The target was a bacterial DUF2185 domain-containing protein, with the sequence: MKIIEENKNKSAITTKYVVNNNSIIVSVFYDEDGDWQFFGKEEVSEEDAIVVSIQEMIDIDKSLVNLPDLKEGESAYRKNKESIWLIRK

The starting binder was an antibody Fv, its heavy chain (HC) and light chain (LC) each numbered sequentially: VH: EVQLVQSGAEVKKPGASVKVSCKASGYTSIGYQAHWVRQAPGQGLEWIGYINLFSRKTTYRRKFQGRVTMTADTSTSTVYMELSSLRSEDTAVYYCARTSSLKLISEEFNYWGQGTLVTVSS VL: DVQVTQSPSSLSASVGDRVTITCRSSQSVLDSNGNNQLSWYLHKPGKAPQLLIYEASKRYSGVPDRFSGSGSGTDFTLTISSLQPEDFATYYCQQRDGRLYTFGQGTKVEIK

All structures here were computed, so every effect on binding is a prediction rather than a measurement.

Once N to D at HC position 110 was introduced, the predicted interaction with the target strengthened. Neither side chain made a steady target contact from this CDR-H3 position. Elsewhere, HC Y27 left target E47, and LC S32 and LC N33 lost hydrogen bonds, so the contacts did not explain the gain. This mutant became the parent, the design against which edits were judged.

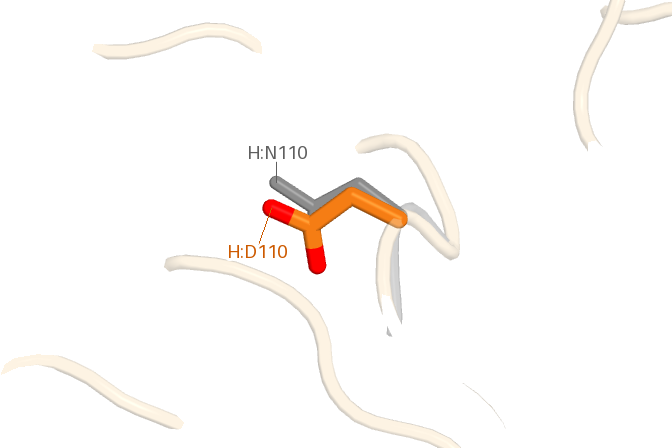
N to D at HC position 110, with the old side chain gray and the new one orange; target residues, otherwise blue, are too distant to appear. In every panel, a dashed line is a polar contact in that particular model; the description keeps to bonds found in a majority of the models.

With L to S at HC position 104, affinity was expected to decrease. The CDR-H3 leucine had rested against target F29 and F39, whereas serine only grazed target F29 and E32. A small polar group probably could not cover these aromatic rings.

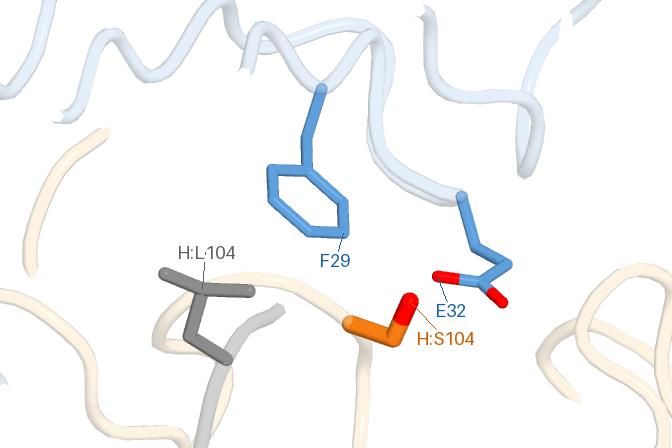
L to S at HC position 104 near target F29 and E32, with the parent superimposed on the new pose.

The mutant carrying L to E at HC position 104 was computed to bind far less strongly than the parent. Glutamate still reached target F29 and F39 and added a hydrogen bond to target S27. The likely cost was its negative charge, placed against aromatic rings on an already acidic surface. Leucine was retained.

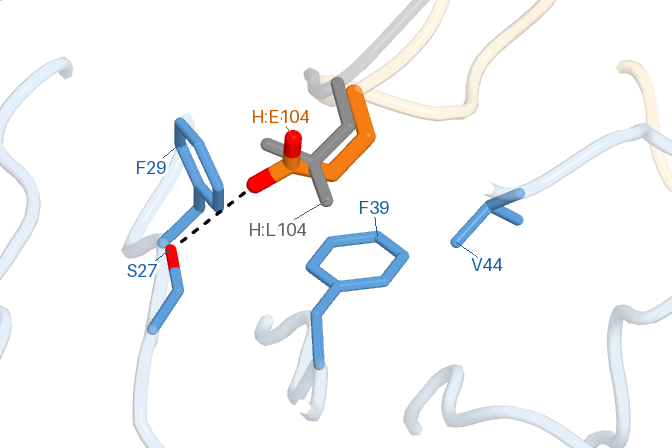
L to E at HC position 104, with target S27, F29, F39 and V44.

Y to H at HC position 32 was predicted to be affinity-neutral. Both rings lay against target E46 from CDR-H1, and histidine also formed a hydrogen bond to it. An exposed hydrogen bond often gains little over those made with water, which may explain the tie. The parent kept its tyrosine.

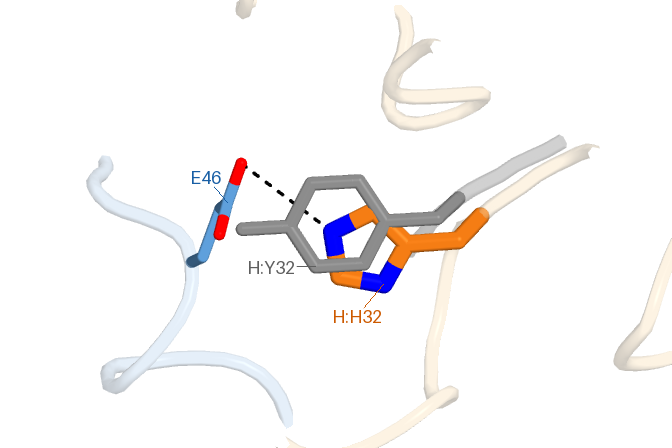
Y to H at HC position 32, beside target E46.

Modelled with the target, the mutant bearing S to D at HC position 101 appeared a much weaker binder. This CDR-H3 serine had bonded to target Q37 through its backbone. The mutant could not be placed reliably, leaving its contacts unknown, though repulsion from the acidic target was a plausible cause.

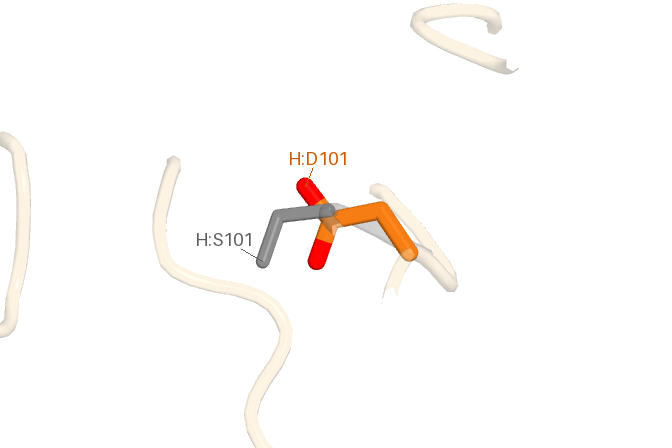
S to D at HC position 101, with no target residue near enough to show.

After I to A at HC position 30, the modelled interaction weakened. Isoleucine in CDR-H1 had packed against target A49 and V51, which alanine scarcely reached. Shortening the side chain presumably left this hydrophobic patch poorly covered.

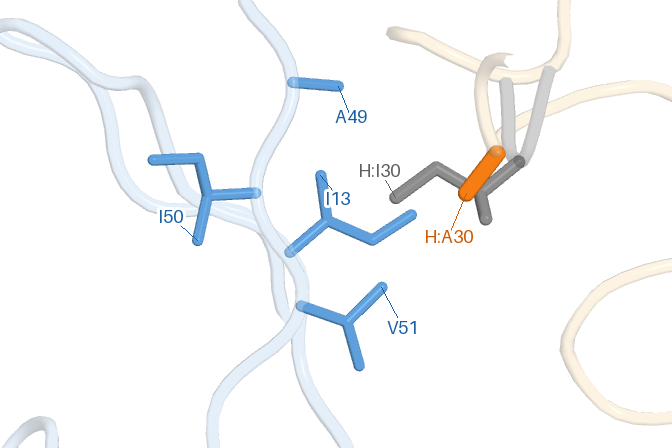
I to A at HC position 30, with target I13, A49, I50 and V51.

With G to F at HC position 31, affinity was predicted to increase. Glycine had only brushed target E46, but the phenyl ring lay across target I13, A49, I50 and V51, taking over the patch from HC I30. HC Y27 gained a hydrogen bond to the backbone of target E47 and HC S29 one to target E46, while HC Y32 lost its packing there. Broader burial of nonpolar surface probably drove the improvement, and this mutant became the parent.

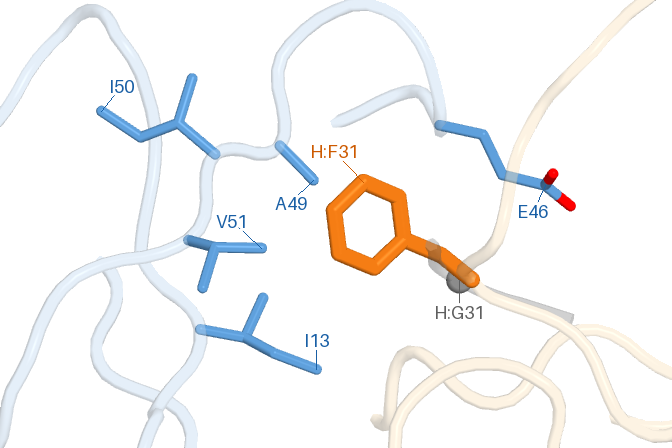
G to F at HC position 31, with target I13, E46, A49, I50 and V51.

The next mutant combined N to H at HC position 52, F to W at HC position 54, L to M at HC position 104 and R to N at LC position 99. It was computed to bind about as strongly as the parent. HC H52 preserved the hydrogen bond to target D33, HC W54 kept the old ring's contacts except target V51, and HC M104 still covered target F29 and F39. LC N99 stayed against target E32, adding hydrogen bonds to its backbone and to target D33. The replacements seemed largely to do the same jobs, and none was adopted.

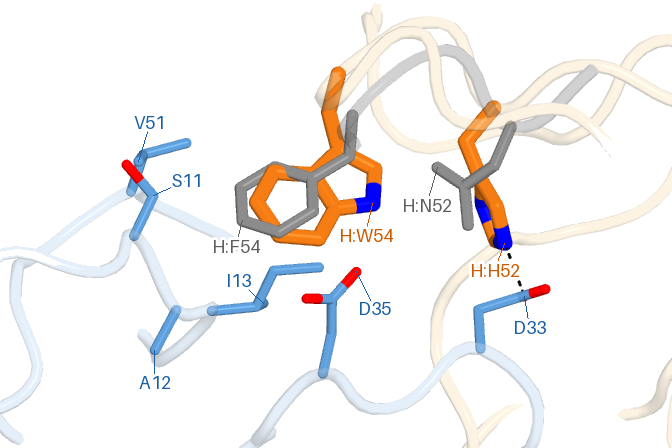
F to W at HC position 54 and N to H at HC position 52, with target S11, A12, I13, D33, D35 and V51.

N to F at LC position 33 was classed as neutral for predicted affinity. The CDR-L1 asparagine had touched target R88, and phenylalanine reached target F29 as well. The added packing brought no evident net benefit, so asparagine stayed.

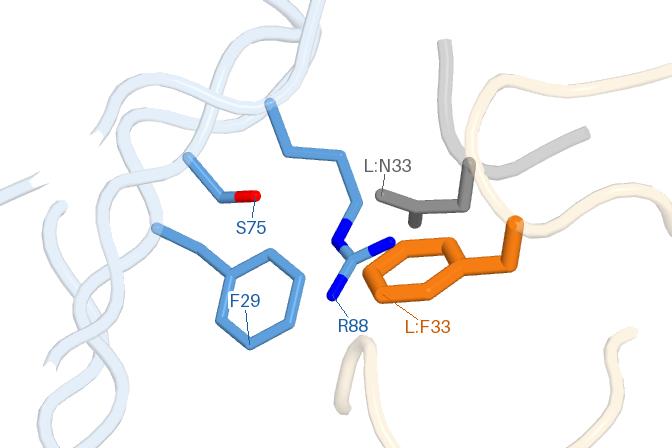
N to F at LC position 33, with target F29, S75 and R88.

A mutant with S to T at HC position 55, R to S at HC position 98, I to E at HC position 105 and G to Y at LC position 98 was modelled as a far weaker binder. In the parent, HC S55 had bonded to target D35, HC R98 had formed a salt bridge with target E46, HC I105 had leaned on target S45, and LC G98 had skimmed target E32. No dependable complex emerged for the mutant. Removing a positive charge while adding a negative one probably suited the acidic surface poorly, but no single edit could be blamed.

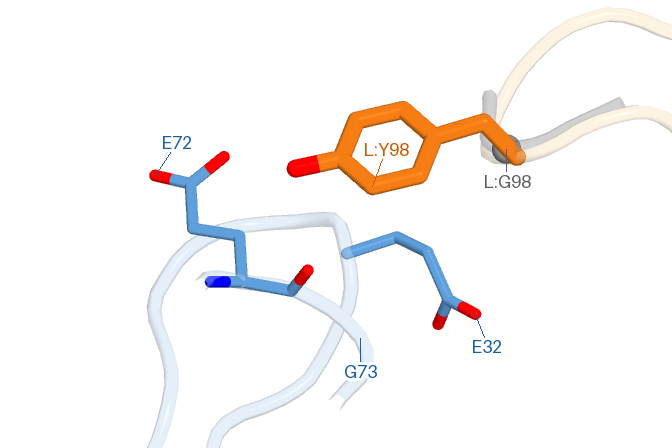
G to Y at LC position 98, superimposed on the parent's pose, with target E32, E72 and G73.

Once F to A at HC position 31 was made, the computed interaction weakened. Alanine kept only a glancing contact with target I13, and HC I30 moved back onto target A49, I50 and V51. The neighbor evidently could not make up the loss, supporting the value of a large ring at HC position 31.

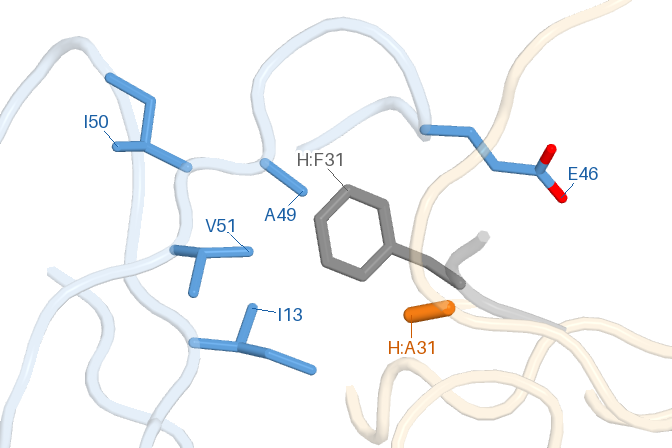
F to A at HC position 31, with target I13, E46, A49, I50 and V51.

Following S to T at HC position 100, affinity was expected to stay about level. Serine in CDR-H3 had hardly met target E46, whereas threonine formed a hydrogen bond with it. As at HC position 32, another bond to this glutamate made little difference, and the edit was not kept.

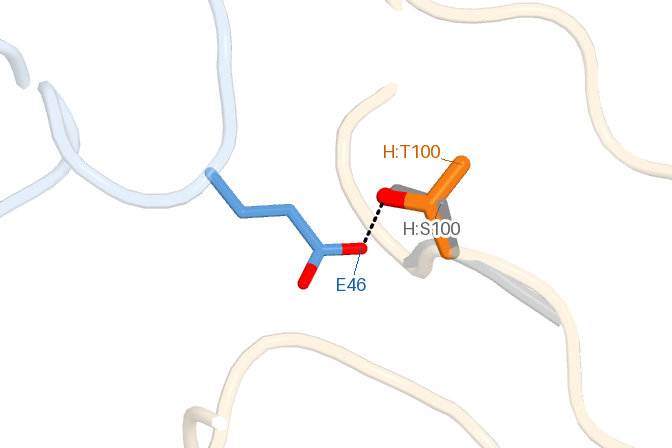
S to T at HC position 100, beside target E46.

The mutant with L to K at HC position 102 was predicted to bind much less strongly than the parent. Leucine had contacted target I13, E46 and A49, but lysine lay against target S45 and E46, away from the hydrophobic pair. HC F31 also lost target I13. A charged group here apparently disrupted the nonpolar cluster shared by CDR-H1 and CDR-H3.

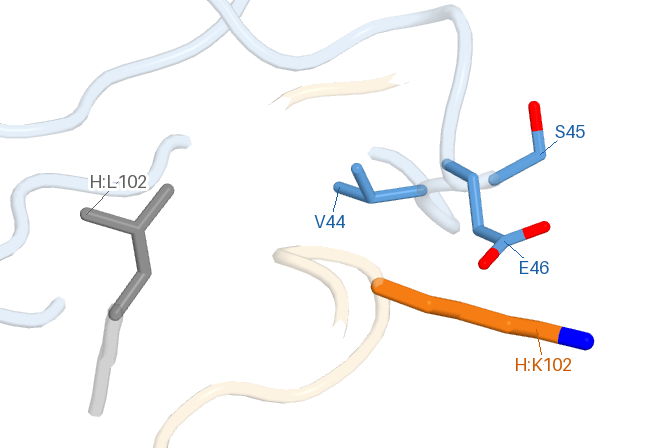
L to K at HC position 102 near target V44, S45 and E46, with the parent superimposed on the new pose.

R to K at LC position 96 was affinity-neutral in the prediction. Both residues formed a salt bridge from CDR-L3 to target E32, suggesting that either positive group could serve. Arginine remained in the parent.

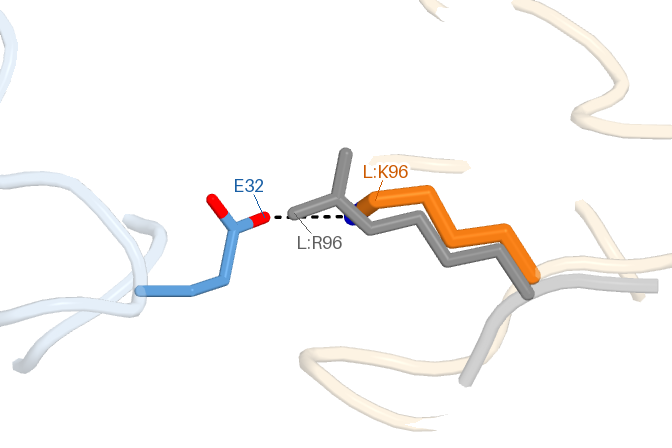
R to K at LC position 96, beside target E32.

Four HC edits came together in CDR-H3: S to L at position 101, L to K at position 104, I to L at position 105 and F to K at position 109. In the model, this mutant appeared a stronger binder. HC K104 gave up target F29 but packed against target F39 and V44 and bonded to the backbone of target G40, K41 and E42. Lysine suits such a site because its hydrocarbon stem can cover a ring while its amine reaches carbonyl oxygens.

HC L101 kept the backbone bond to target Q37, HC L105 touched target E46 as well as S45, and HC position 109 still made no steady contact. HC S106 gained a backbone bond with target V44, although HC R98 lost its salt bridge. The gain could not be assigned to one edit, and all four passed into the new parent.

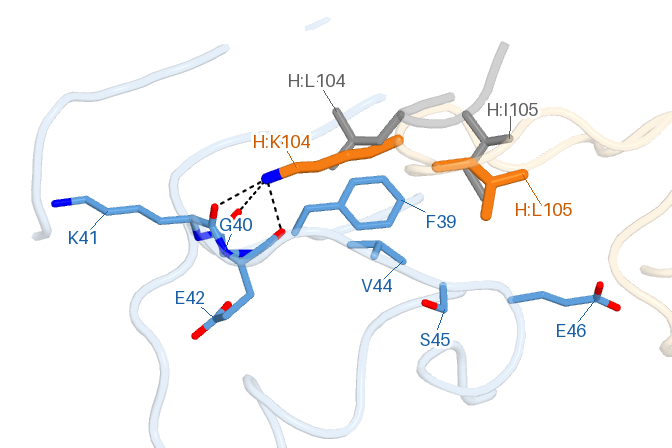
L to K at HC position 104 and I to L at HC position 105, with target F39, G40, K41, E42, V44, S45 and E46.

Once F to Y at HC position 31, L to N at HC position 101, K to D at HC position 103 and G to A at LC position 98 were introduced, the predicted interaction weakened. HC K103 had formed a salt bridge with target E32, whereas aspartate put a negative charge beside target D31 and E32. HC Y31 exchanged target I50 for E46, HC N101 kept the backbone bond to target Q37, and LC A98 remained peripheral. The charge reversal was the likeliest cause, though it was not tested alone.

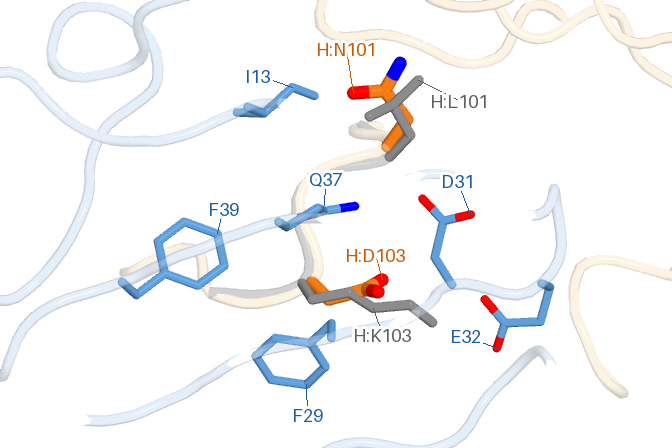
K to D at HC position 103 and L to N at HC position 101, with target F29, D31, E32 and Q37.

With the HC edits S to N at position 29, F to K at position 54, S to N at position 55 and L to H at position 102, affinity was expected to fall. HC N29 lost the hydrogen bond to target E46, and HC H102 traded target I13 for F39. In CDR-H2, HC K54 left target V51 but gained hydrogen bonds to target S11 and a salt bridge with target D35, while HC N55 added a bond to the backbone of target D33. HC K104 also lost its hold on target K41, E42 and V44. The new polar contacts seemingly failed to repay these combined losses.

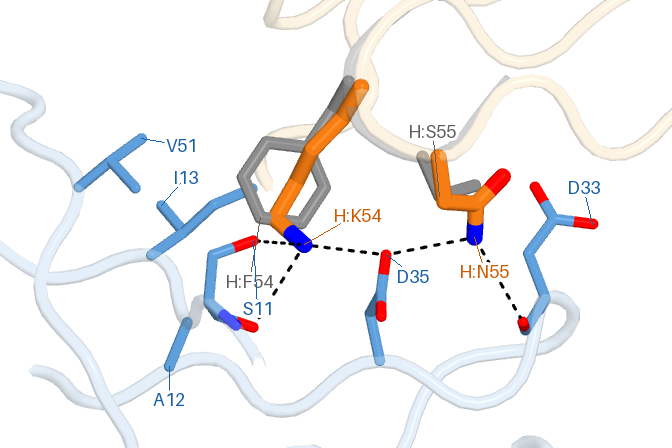
F to K at HC position 54 and S to N at HC position 55, with target S11, A12, I13, D33, D35 and V51.

The mutant combining S to G at HC position 29, L to D at HC position 101, L to F at HC position 105 and R to K at LC position 99 was computed to bind far less strongly than the parent. HC G29 no longer held target E46, and HC D101 kept its backbone bond but sat near the like charge of target E32. HC F105 added target V44, and LC K99 stayed against target E32. Meanwhile, HC F31 lost target I13, A49 and I50. The effects could not be separated, but aspartate at HC position 101 had already been very damaging on its own.

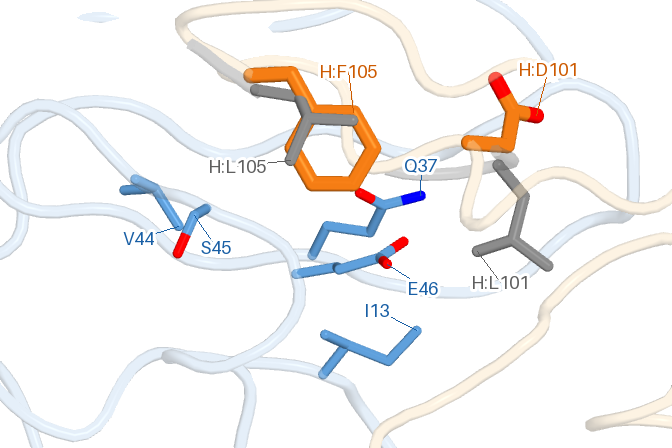
L to F at HC position 105 and L to D at HC position 101, with target I13, Q37, V44, S45 and E46.

The best design was therefore the last parent, which differed from the start by HC F31, L101, K104, L105, K109 and D110 and was predicted to bind far more strongly. Its sequence was: VH: EVQLVQSGAEVKKPGASVKVSCKASGYTSIFYQAHWVRQAPGQGLEWIGYINLFSRKTTYRRKFQGRVTMTADTSTSTVYMELSSLRSEDTAVYYCARTSLLKKLSEEKDYWGQGTLVTVSS VL: DVQVTQSPSSLSASVGDRVTITCRSSQSVLDSNGNNQLSWYLHKPGKAPQLLIYEASKRYSGVPDRFSGSGSGTDFTLTISSLQPEDFATYYCQQRDGRLYTFGQGTKVEIK

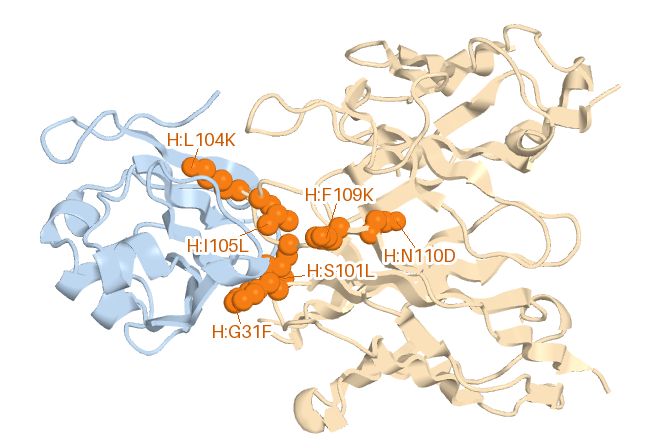
The final complex, with the target pale blue, the binder pale orange and the side chains that differ from the start as orange spheres.

Overall, the predictions favored nonpolar cover for the target patch of I13, A49, I50 and V51, supplied by aromatic rings at HC positions 31 and 54 and leucine at HC position 102. At HC position 104 they favored a long side chain over target F39, either hydrophobic or, as in the best combination, a lysine reaching the adjacent loop backbone. Around this core, HC K103 and a positive residue at LC position 96 paired with target E32. Hydrogen bonds joined HC Y50 and N52 to target D33, HC S55 to target D35, and HC S29 and Y32 to target E46, although extra bonds to that glutamate offered little.

The predictions disfavored small side chains on the hydrophobic patches, lysine at HC position 102 and, above all, acidic residues in the target-facing part of CDR-H3. That penalty was clear at HC positions 101 and 104, and was suggested by combined edits at HC positions 103 and 105.